Engineer: The target is amphibian centromere protein M. Its site is a mostly helical surface with adjoining loops, and the binder is an antibody Fv.

Target: MSVLKPFDKMPVLNMATVLFVGTDESCMEQLAEAMMKESKTFDVKIHLAKSLPLPAEKDHLRPRIDLIVFLINLQSQLSFTTVVSSLSHVDASFFLGKVCFLATGGGQMKHTIVEMPTVKKLADSYLSILLFSELNLHDVI

Starting Fv: VH: EVQLVESGGGLVQPGGSLRLSCAASGFTFRNAFMTWVRQAPGKGLEWVSVIFLGGNTDYADSVKGRFTISRHNSKNTLFLQMNSLRAEDTAVYYCARAGSAFAMDVWGQGTTVTVSS VL: DIQMTQSPSSLSASVGDRVTITCRASQSVYSFLNWYQQKPGKAPKLLIFAVSNLQTGAPSRFSGSGSGTDFTLTISSLQPEDFATYYCQQGDIFSPWTFGQGTKLEIK

Predicted starting complex, target first:
């Protein structure tokens, strides 16, 4: 198993690589598409993973990771525990502005399976930005 | 070279106070989770306290309300303020850096605190 | 609090033996499980972090495995310098951190 470190590989000119980690692949795919549409000045490459560590073969072949986005579905305990477990495989230096937590699934419901104060404690402990999303999973052109 | 050096240990009476310091070098201190671990004579390791990157802290129940962990990032120094000391606080106190999985990958050599009349 | 129970509490083995030490958590600690070696009069030294990752500078004869609540440290071929006390530690952010009680390894 390996620990994900920033600056562990050579950068690619005019490209940023973002790693999404989470159990909801459909939500991550939609977010990745939206993010790539918004980038105009440089290329954004999105890698998706259900968890960390990455499989050894993928870890060798990947480019340098510039940002990690952890997706937490507030309606899924499995989503939360998978993110928590994945954090043990991230080097502490990533938490210097290269990690973001994105909470989903909280907007319509008064009660969530994963409590917001728990997610906020996680983000604060890692000095990382916590964002909220009501991302539509089925955008229509 | 990554180093941690504790200081401030000594002999103190029950009910007294003591402040431990830990000087860090060889790494970017503000980027580290910092922790205190103690070991009473002939006993195992006991975690004492942690300060996380966001500045929030946590404590072992045995010291909560009596001990305060803090850090001065520009001086690369971690502190442990120990108040209302008891005989059972007698131990070697280690400063440690916590990394991935909150594993303590760098340790100081320890400073001895003896609480005795 | 999460209790960490090591087995055995002490162990005698010969040079060259395969040694296994176990650690059981009272609830899941995910992958926040670490192993330390401590020799008398010295600070502890990290051997394994996040269940199975060998710390830089630790001998390759040490390995870790397990998940959730049940974990093992294995020494594949015991050396004379491995005489020490071994601790597991959990680093769950939502609970006070705890160490196991230790396993004292003696060389026959």
């Amino acid at each position: 198993m390996s620990v994900l470190k920033p600056f562990d590989k050579m950068p690619v000119l005019n490209m940023a690589t973002v790693l999404f980690v989470g159990t909801d692949e459909s939500c991550m795919e939609q977010l990745a598409e939206a993010m790539m549409k918004e980038s105009k000045t440089f290329d954004v490459k999105i890698h998706l993973a259900k968890s960390l560590p990455l499989p050894a073969e993928k870890d060798h072949l990947r480019p340098r990771i510039d940002l990690i986005v952890f997706l937490i579905n507030l309606q899924s305990q499995l989503s939360f525990t998978t993110v928590v477990s994945s954090l043990s495989h991230v080097d502490a230096s990533f938490f210097l502005g290269k990690v973001c937590f994105l909470a989903t699934g909280g907007g319509q419901m008064k009660h969530t399976i994963v409590e917001m104060p728990t997610v906020k404690k996680l983000a604060d402990s890692y000095l990382s930005i916590l964002l909220f999303s009501e991302l539509n999973l089925h955008d229509v052109i | 070279e990554v180093q941690l050096v504790e200081s401030g240990g000594g002999l103190v009476q029950p009910g007294g106070s003591l402040r431990l310091s830990c000087a860090a070098s060889g790494f970017t201190f503000r980027n580290a989770f910092m922790t205190w671990v103690r070991q009473a004579p002939g006993k195992g390791l006991e975690w004492v306290s942690v300060i996380f990157l966001g500045g929030n802290t946590d404590y072992a129940d045995s010291v909560k309300g009596r001990f305060t962990i803090s850090r001065h990032n520009s001086k690369n120094t971690l502190f442990l303020q120990m108040n209302s000391l008891r005989a059972e606080d007698t131990a070697v106190y280690y400063c440690a850096r916590a990394g991935s999985a909150f594993a303590m990958d760098v340790w100081g050599q320890g400073t001895t605190v003896t609480v005795s009349s | 609090d999460i209790q960490m129970t090591q087995s055995p509490s002490s162990l005698s083995a010969s040079v060259g033996d395969r040694v296994t030490i176990t650690c059981r958590a009272s609830q899941s600690v995910y992958s926040f499980l670490n192993w330390y070696q401590q020799k008398p009069g010295k600070a502890p030294k990290l051997l394994i972090f996040a269940v199975s990752n060998l710390q830089t500078g630790a001998p390759s004869r040490f390995s870790g495995s397990g998940s959730g609540t049940d974990f093992t440290l294995t020494i594949s071929s015991l050396q004379p310098e491995d005489f020490a006390t071994y601790y597991c530690q959990q680093g769950d952010i939502f609970s006070p951190w705890t160490f196991g009680q230790g396993t004292k390894l003696e060389i026959k």

Analyst: Every structure and outcome here is computed rather than measured. Numbering is sequential along each chain, with HC for heavy and LC for light. Each trial starts from the reference, the best design so far.

Engineer: The first trial swaps A to T at HC position 101 and I to A at LC position 93. The CDR-H3 alanine touches target S88, and the CDR-L3 isoleucine touches target L122, S125 and Y126. Is predicted binding worse or better?

Analyst: Far worse, with no reliable placement of the Fv. Threonine may crowd a tight spot, or alanine may give up nonpolar contact, but the effects can't be separated.

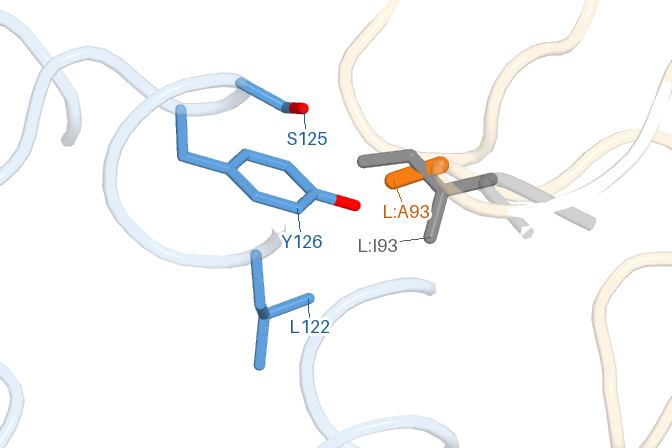
I to A at LC position 93 is overlaid on the reference pose, with the old side chain gray, the new one orange, and target L122, S125 and Y126 blue. Only one of the repeated predictions is pictured each time, with dashes for its possible hydrogen bonds; some don't hold up in repeat predictions, and the text doesn't count them.

Engineer: Consider F to N at HC position 52, in CDR-H2, where the ring rests against target S125. Does it raise, lower or preserve binding?

Analyst: It lowers predicted binding sharply, and no dependable pose emerges. A small polar amide probably can't replace the ring's broad surface.

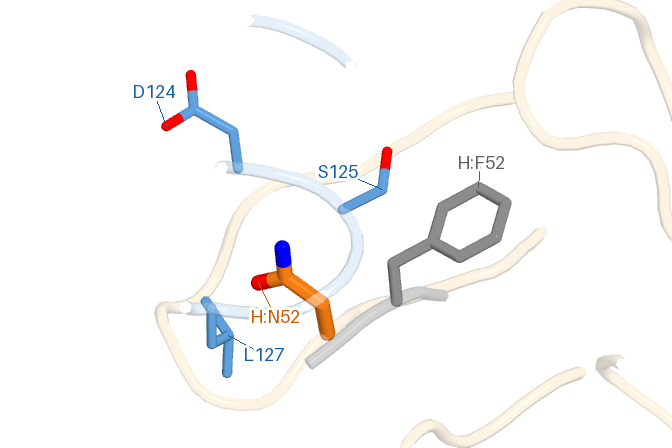
F to N at HC position 52 appears with target D124, S125 and L127.

Engineer: Take G to Y at HC position 54 with I to W at LC position 93. The glycine shares a backbone hydrogen bond with target D124, and the isoleucine meets target L122, S125 and Y126. Is this a better binder than the reference?

Analyst: No, it is predicted to be much poorer, and its placement is uncertain. Either bulky ring could be hard to accommodate.

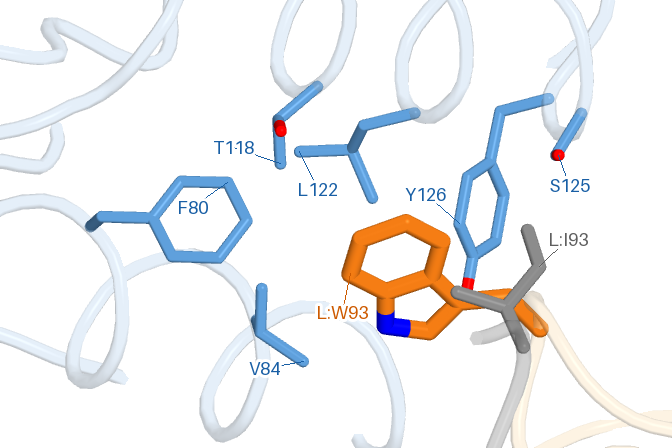
I to W at LC position 93 is drawn among target residues including F80, L122 and Y126.

Engineer: HC N31, in CDR-H1, touches target L96, and HC S100 hydrogen-bonds to the target V90 backbone. Would N to Y at position 31 plus S to G at position 100 bind less well?

Analyst: Yes, less well in the prediction. The tyrosine still touches target L96, while the glycine's backbone bonds to target Y126 instead. LC I93 gains a backbone hydrogen bond to target K121 but leaves S125 and Y126. Losing the serine hydroxyl may shift the fit, though the tyrosine could also be responsible.

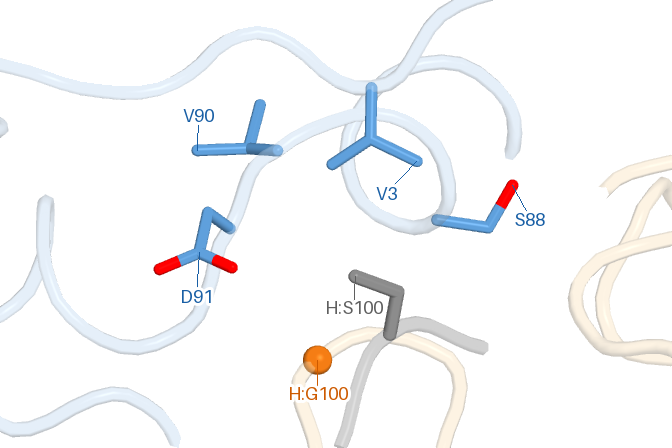
S to G at HC position 100 is shown with target V3, S88, V90 and D91.

Engineer: Is binding worse or better with A to L at HC position 101 and F to Y at LC position 49? The alanine contacts target S88, and the framework phenylalanine contacts target V3.

Analyst: Much worse, as modelled, with no trustworthy pose. Both replacements for HC A101 are larger, which suggests limited room, but each comes with a second swap.

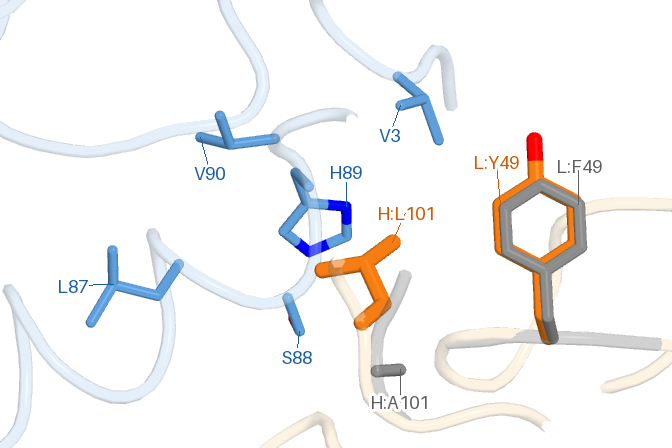
A to L at HC position 101 and F to Y at LC position 49 are overlaid on the reference pose near target V3, S88 and H89.

Engineer: Consider F to Y at LC position 32, in CDR-L1, where the ring lies against target V84 and S88. What happens to binding?

Analyst: Predicted binding rises, and this becomes the reference. Tyrosine keeps both contacts and adds hydrogen bonds to target Y126 and the backbone of V84 and S88. Its hydroxyl apparently finds polar partners without disturbing the ring's fit.

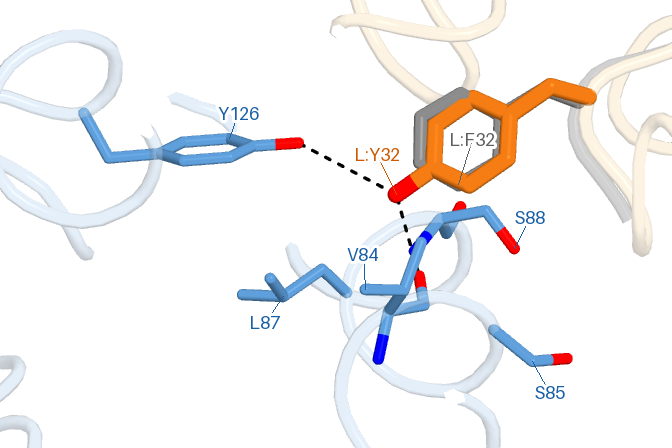
F to Y at LC position 32 appears with target V84, S88 and Y126.

Engineer: LC S31 hydrogen-bonds to target S85, including its backbone, and to S88. Does S to D at position 31 make a better binder?

Analyst: Yes, by prediction, so the swap carries forward. Aspartate hydrogen-bonds to target S85 and H89. A carboxylate is a strong acceptor, which probably suits these serine and histidine donors.

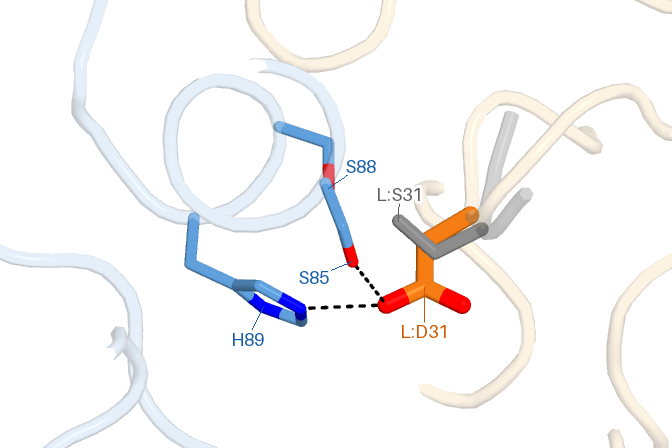
S to D at LC position 31 is drawn with target S85, S88 and H89.

Engineer: HC L53 nestles against target Y126 and L127 and shares a backbone hydrogen bond with S125. Would L to W at position 53 bind less well?

Analyst: Yes, far less well in the model, which can't settle on a pose. The large indole may push the loop away from its backbone partner.

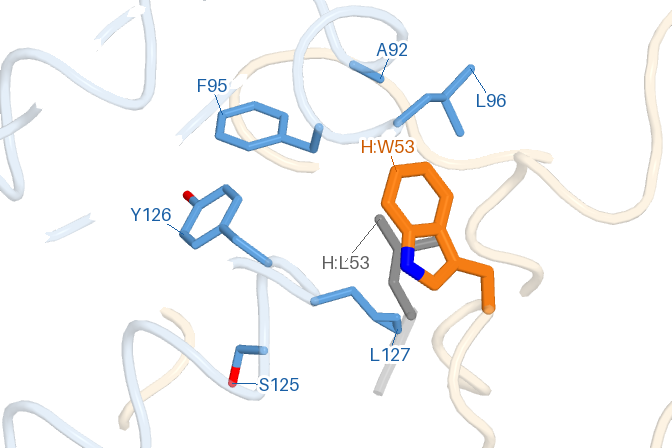
L to W at HC position 53 is shown with target F95, S125, Y126 and L127.

Engineer: Now F to N at HC position 52 comes with N to Y at LC position 53. The phenylalanine contacts target S125, while the CDR-L2 asparagine only grazes target M1, S2, V3 and H89. Worse or better?

Analyst: Predicted binding is far worse, and the placement is unreliable. The HC swap does that alone, so this says little about the tyrosine.

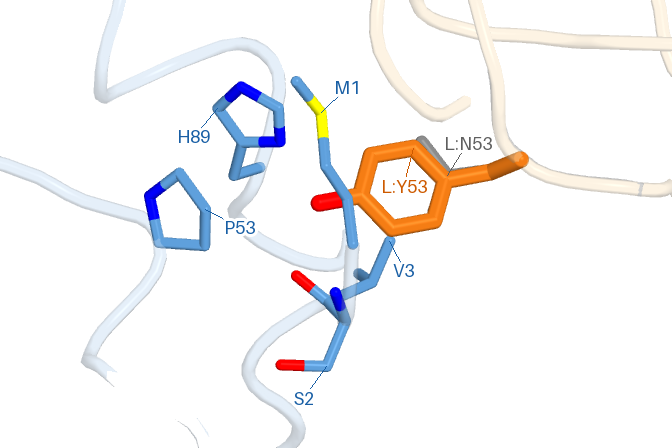
N to Y at LC position 53 is overlaid on the reference pose near target M1, S2, V3 and H89.

Engineer: Consider I to L at LC position 93, which touches target L122, S125 and Y126. Does it raise, lower or preserve binding?

Analyst: It roughly preserves predicted binding, so the reference stays. Leucine keeps target L122 and S125 but loses Y126, suggesting that a similar aliphatic side chain can do without that contact.

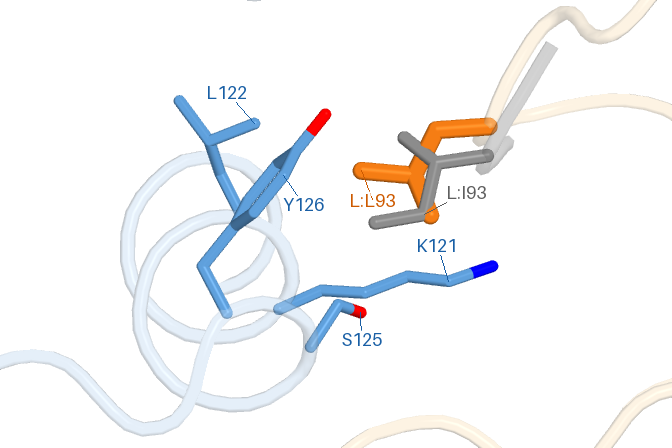
I to L at LC position 93 appears with target K121, L122, S125 and Y126.

Engineer: Take N to K at HC position 31, beside target L96, with I to V at LC position 93, against target L122, S125 and Y126. Is this version the better binder?

Analyst: Yes, it is predicted to be, and both swaps enter the reference. Lysine still touches target L96, and valine meets target K121, L122 and S125. LC D31 now leans on target H89 but loses its bond to S85, and LC Y32 loses its bond to target Y126. Valine may fit the helix more comfortably, or lysine's long stem may suit the leucine, but neither swap is isolated.

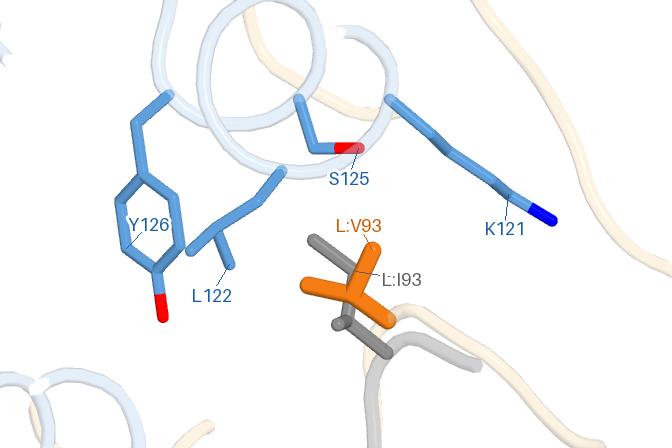
I to V at LC position 93 is drawn with target K121, L122, S125 and Y126.

Engineer: Would K to Y at HC position 31, where lysine contacts target L96, bind less well?

Analyst: Yes, the computed drop is large. Tyrosine still reaches target L96. LC Y32 regains its bond to target Y126 but loses the one to the S88 backbone, and packing is lost between LC D31 and target H89, and between LC V93 and target K121. The local contact doesn't explain the drop, so the ring may be shifting the whole Fv.

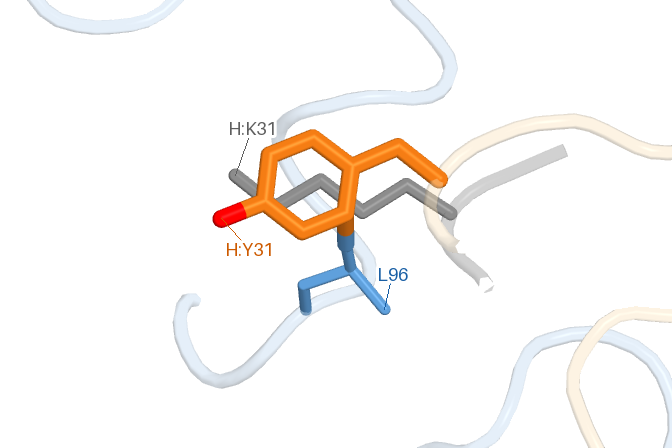
K to Y at HC position 31 is shown with target L96.

Engineer: HC L53 now touches target F95, Y126 and L127, keeping its backbone bond to S125. Is binding worse or better with L to Y at position 53?

Analyst: Far worse in the prediction, with no credible pose. Together with tryptophan, this suggests that large aromatics don't fit here.

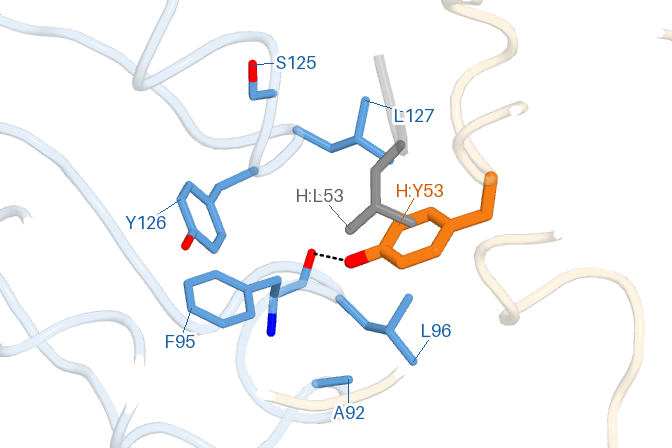
L to Y at HC position 53 appears with target F95, S125, Y126 and L127.

Engineer: Consider Y to L at LC position 32, where tyrosine lies against target V84 and S88 and bonds to their backbone. What does it do to binding?

Analyst: It lowers predicted binding greatly. Leucine hardly reaches either residue. LC D31 trades target H89 for a bond to S85, LC V93 leaves target K121, and LC N53 gains a bond to target S2. Leucine likely lacks both the reach and the hydroxyl to anchor this loop.

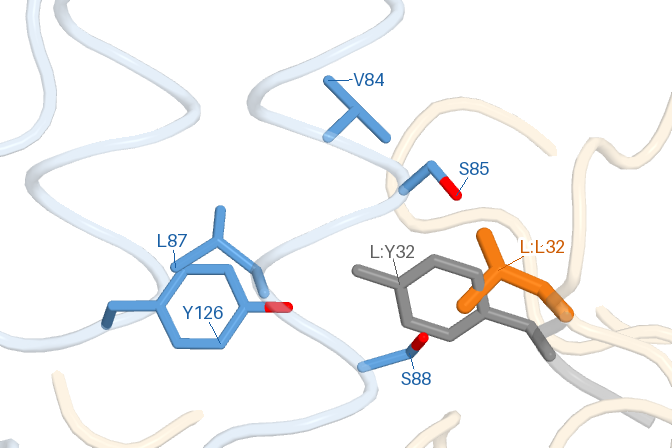
Y to L at LC position 32 is drawn with target V84, S88 and Y126.

Engineer: Does F to I at HC position 52, whose ring contacts target S125, give a better binder than the reference?

Analyst: No, a far poorer one by prediction, with its pose unresolved. Since asparagine also fares badly, the flat ring probably matters more than nonpolar character alone.

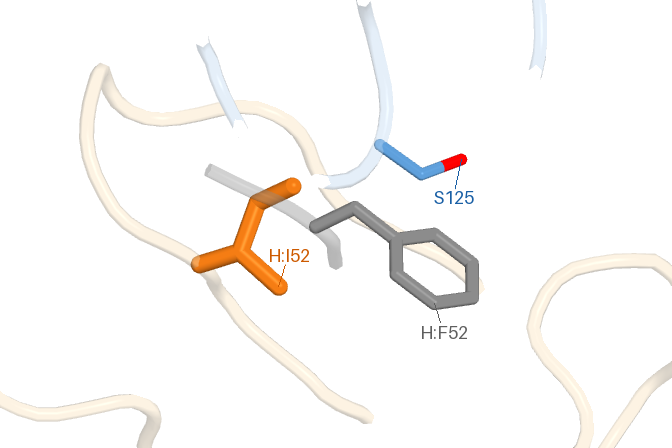
F to I at HC position 52 is shown with target S125.

Engineer: Which design comes out best?

Analyst: The one with N to K at HC position 31 and, on LC, S to D at position 31, F to Y at position 32 and I to V at position 93. It is predicted to bind far better than the start, with a confidently modelled interface.

Final Fv: VH: EVQLVESGGGLVQPGGSLRLSCAASGFTFRKAFMTWVRQAPGKGLEWVSVIFLGGNTDYADSVKGRFTISRHNSKNTLFLQMNSLRAEDTAVYYCARAGSAFAMDVWGQGTTVTVSS VL: DIQMTQSPSSLSASVGDRVTITCRASQSVYDYLNWYQQKPGKAPKLLIFAVSNLQTGAPSRFSGSGSGTDFTLTISSLQPEDFATYYCQQGDVFSPWTFGQGTKLEIK

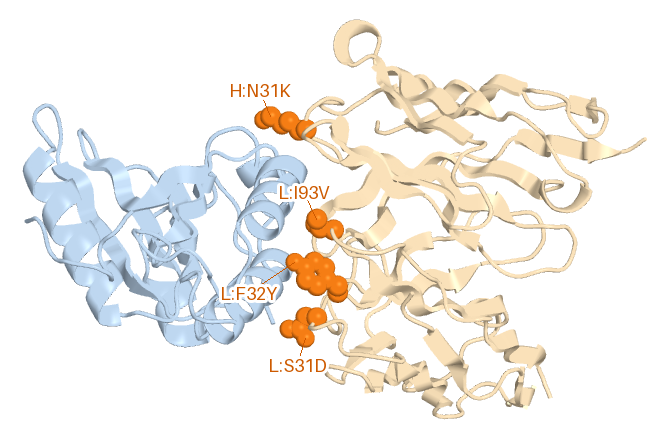
The whole final complex shows the target pale blue, the binder pale orange, and the side chains that differ from the start as orange spheres.

Engineer: What does this target want from a binder?

Analyst: Along target V84 to H89, the predictions favor tyrosine at LC 32, for packing plus backbone hydrogen bonds, and aspartate at LC 31. Around target D124 to L127, they favor phenylalanine at HC 52 and leucine at HC 53, in a loop that pairs backbone to backbone with the target. LC 93 suits a branched aliphatic residue, with valine favored in combination with lysine at HC 31. HC F33 and F102 against target Y126, and LC Y30 and F94 along the helices, also carry the interface, though no trial tests them.

The predictions argue against asparagine or isoleucine at HC 52, large aromatics at HC 53, tyrosine at HC 31 and leucine at LC 32. Enlarging HC G54 or A101, removing the HC S100 hydroxyl, or putting alanine or tryptophan at LC 93 also looks unfavorable, but that evidence comes only from paired swaps.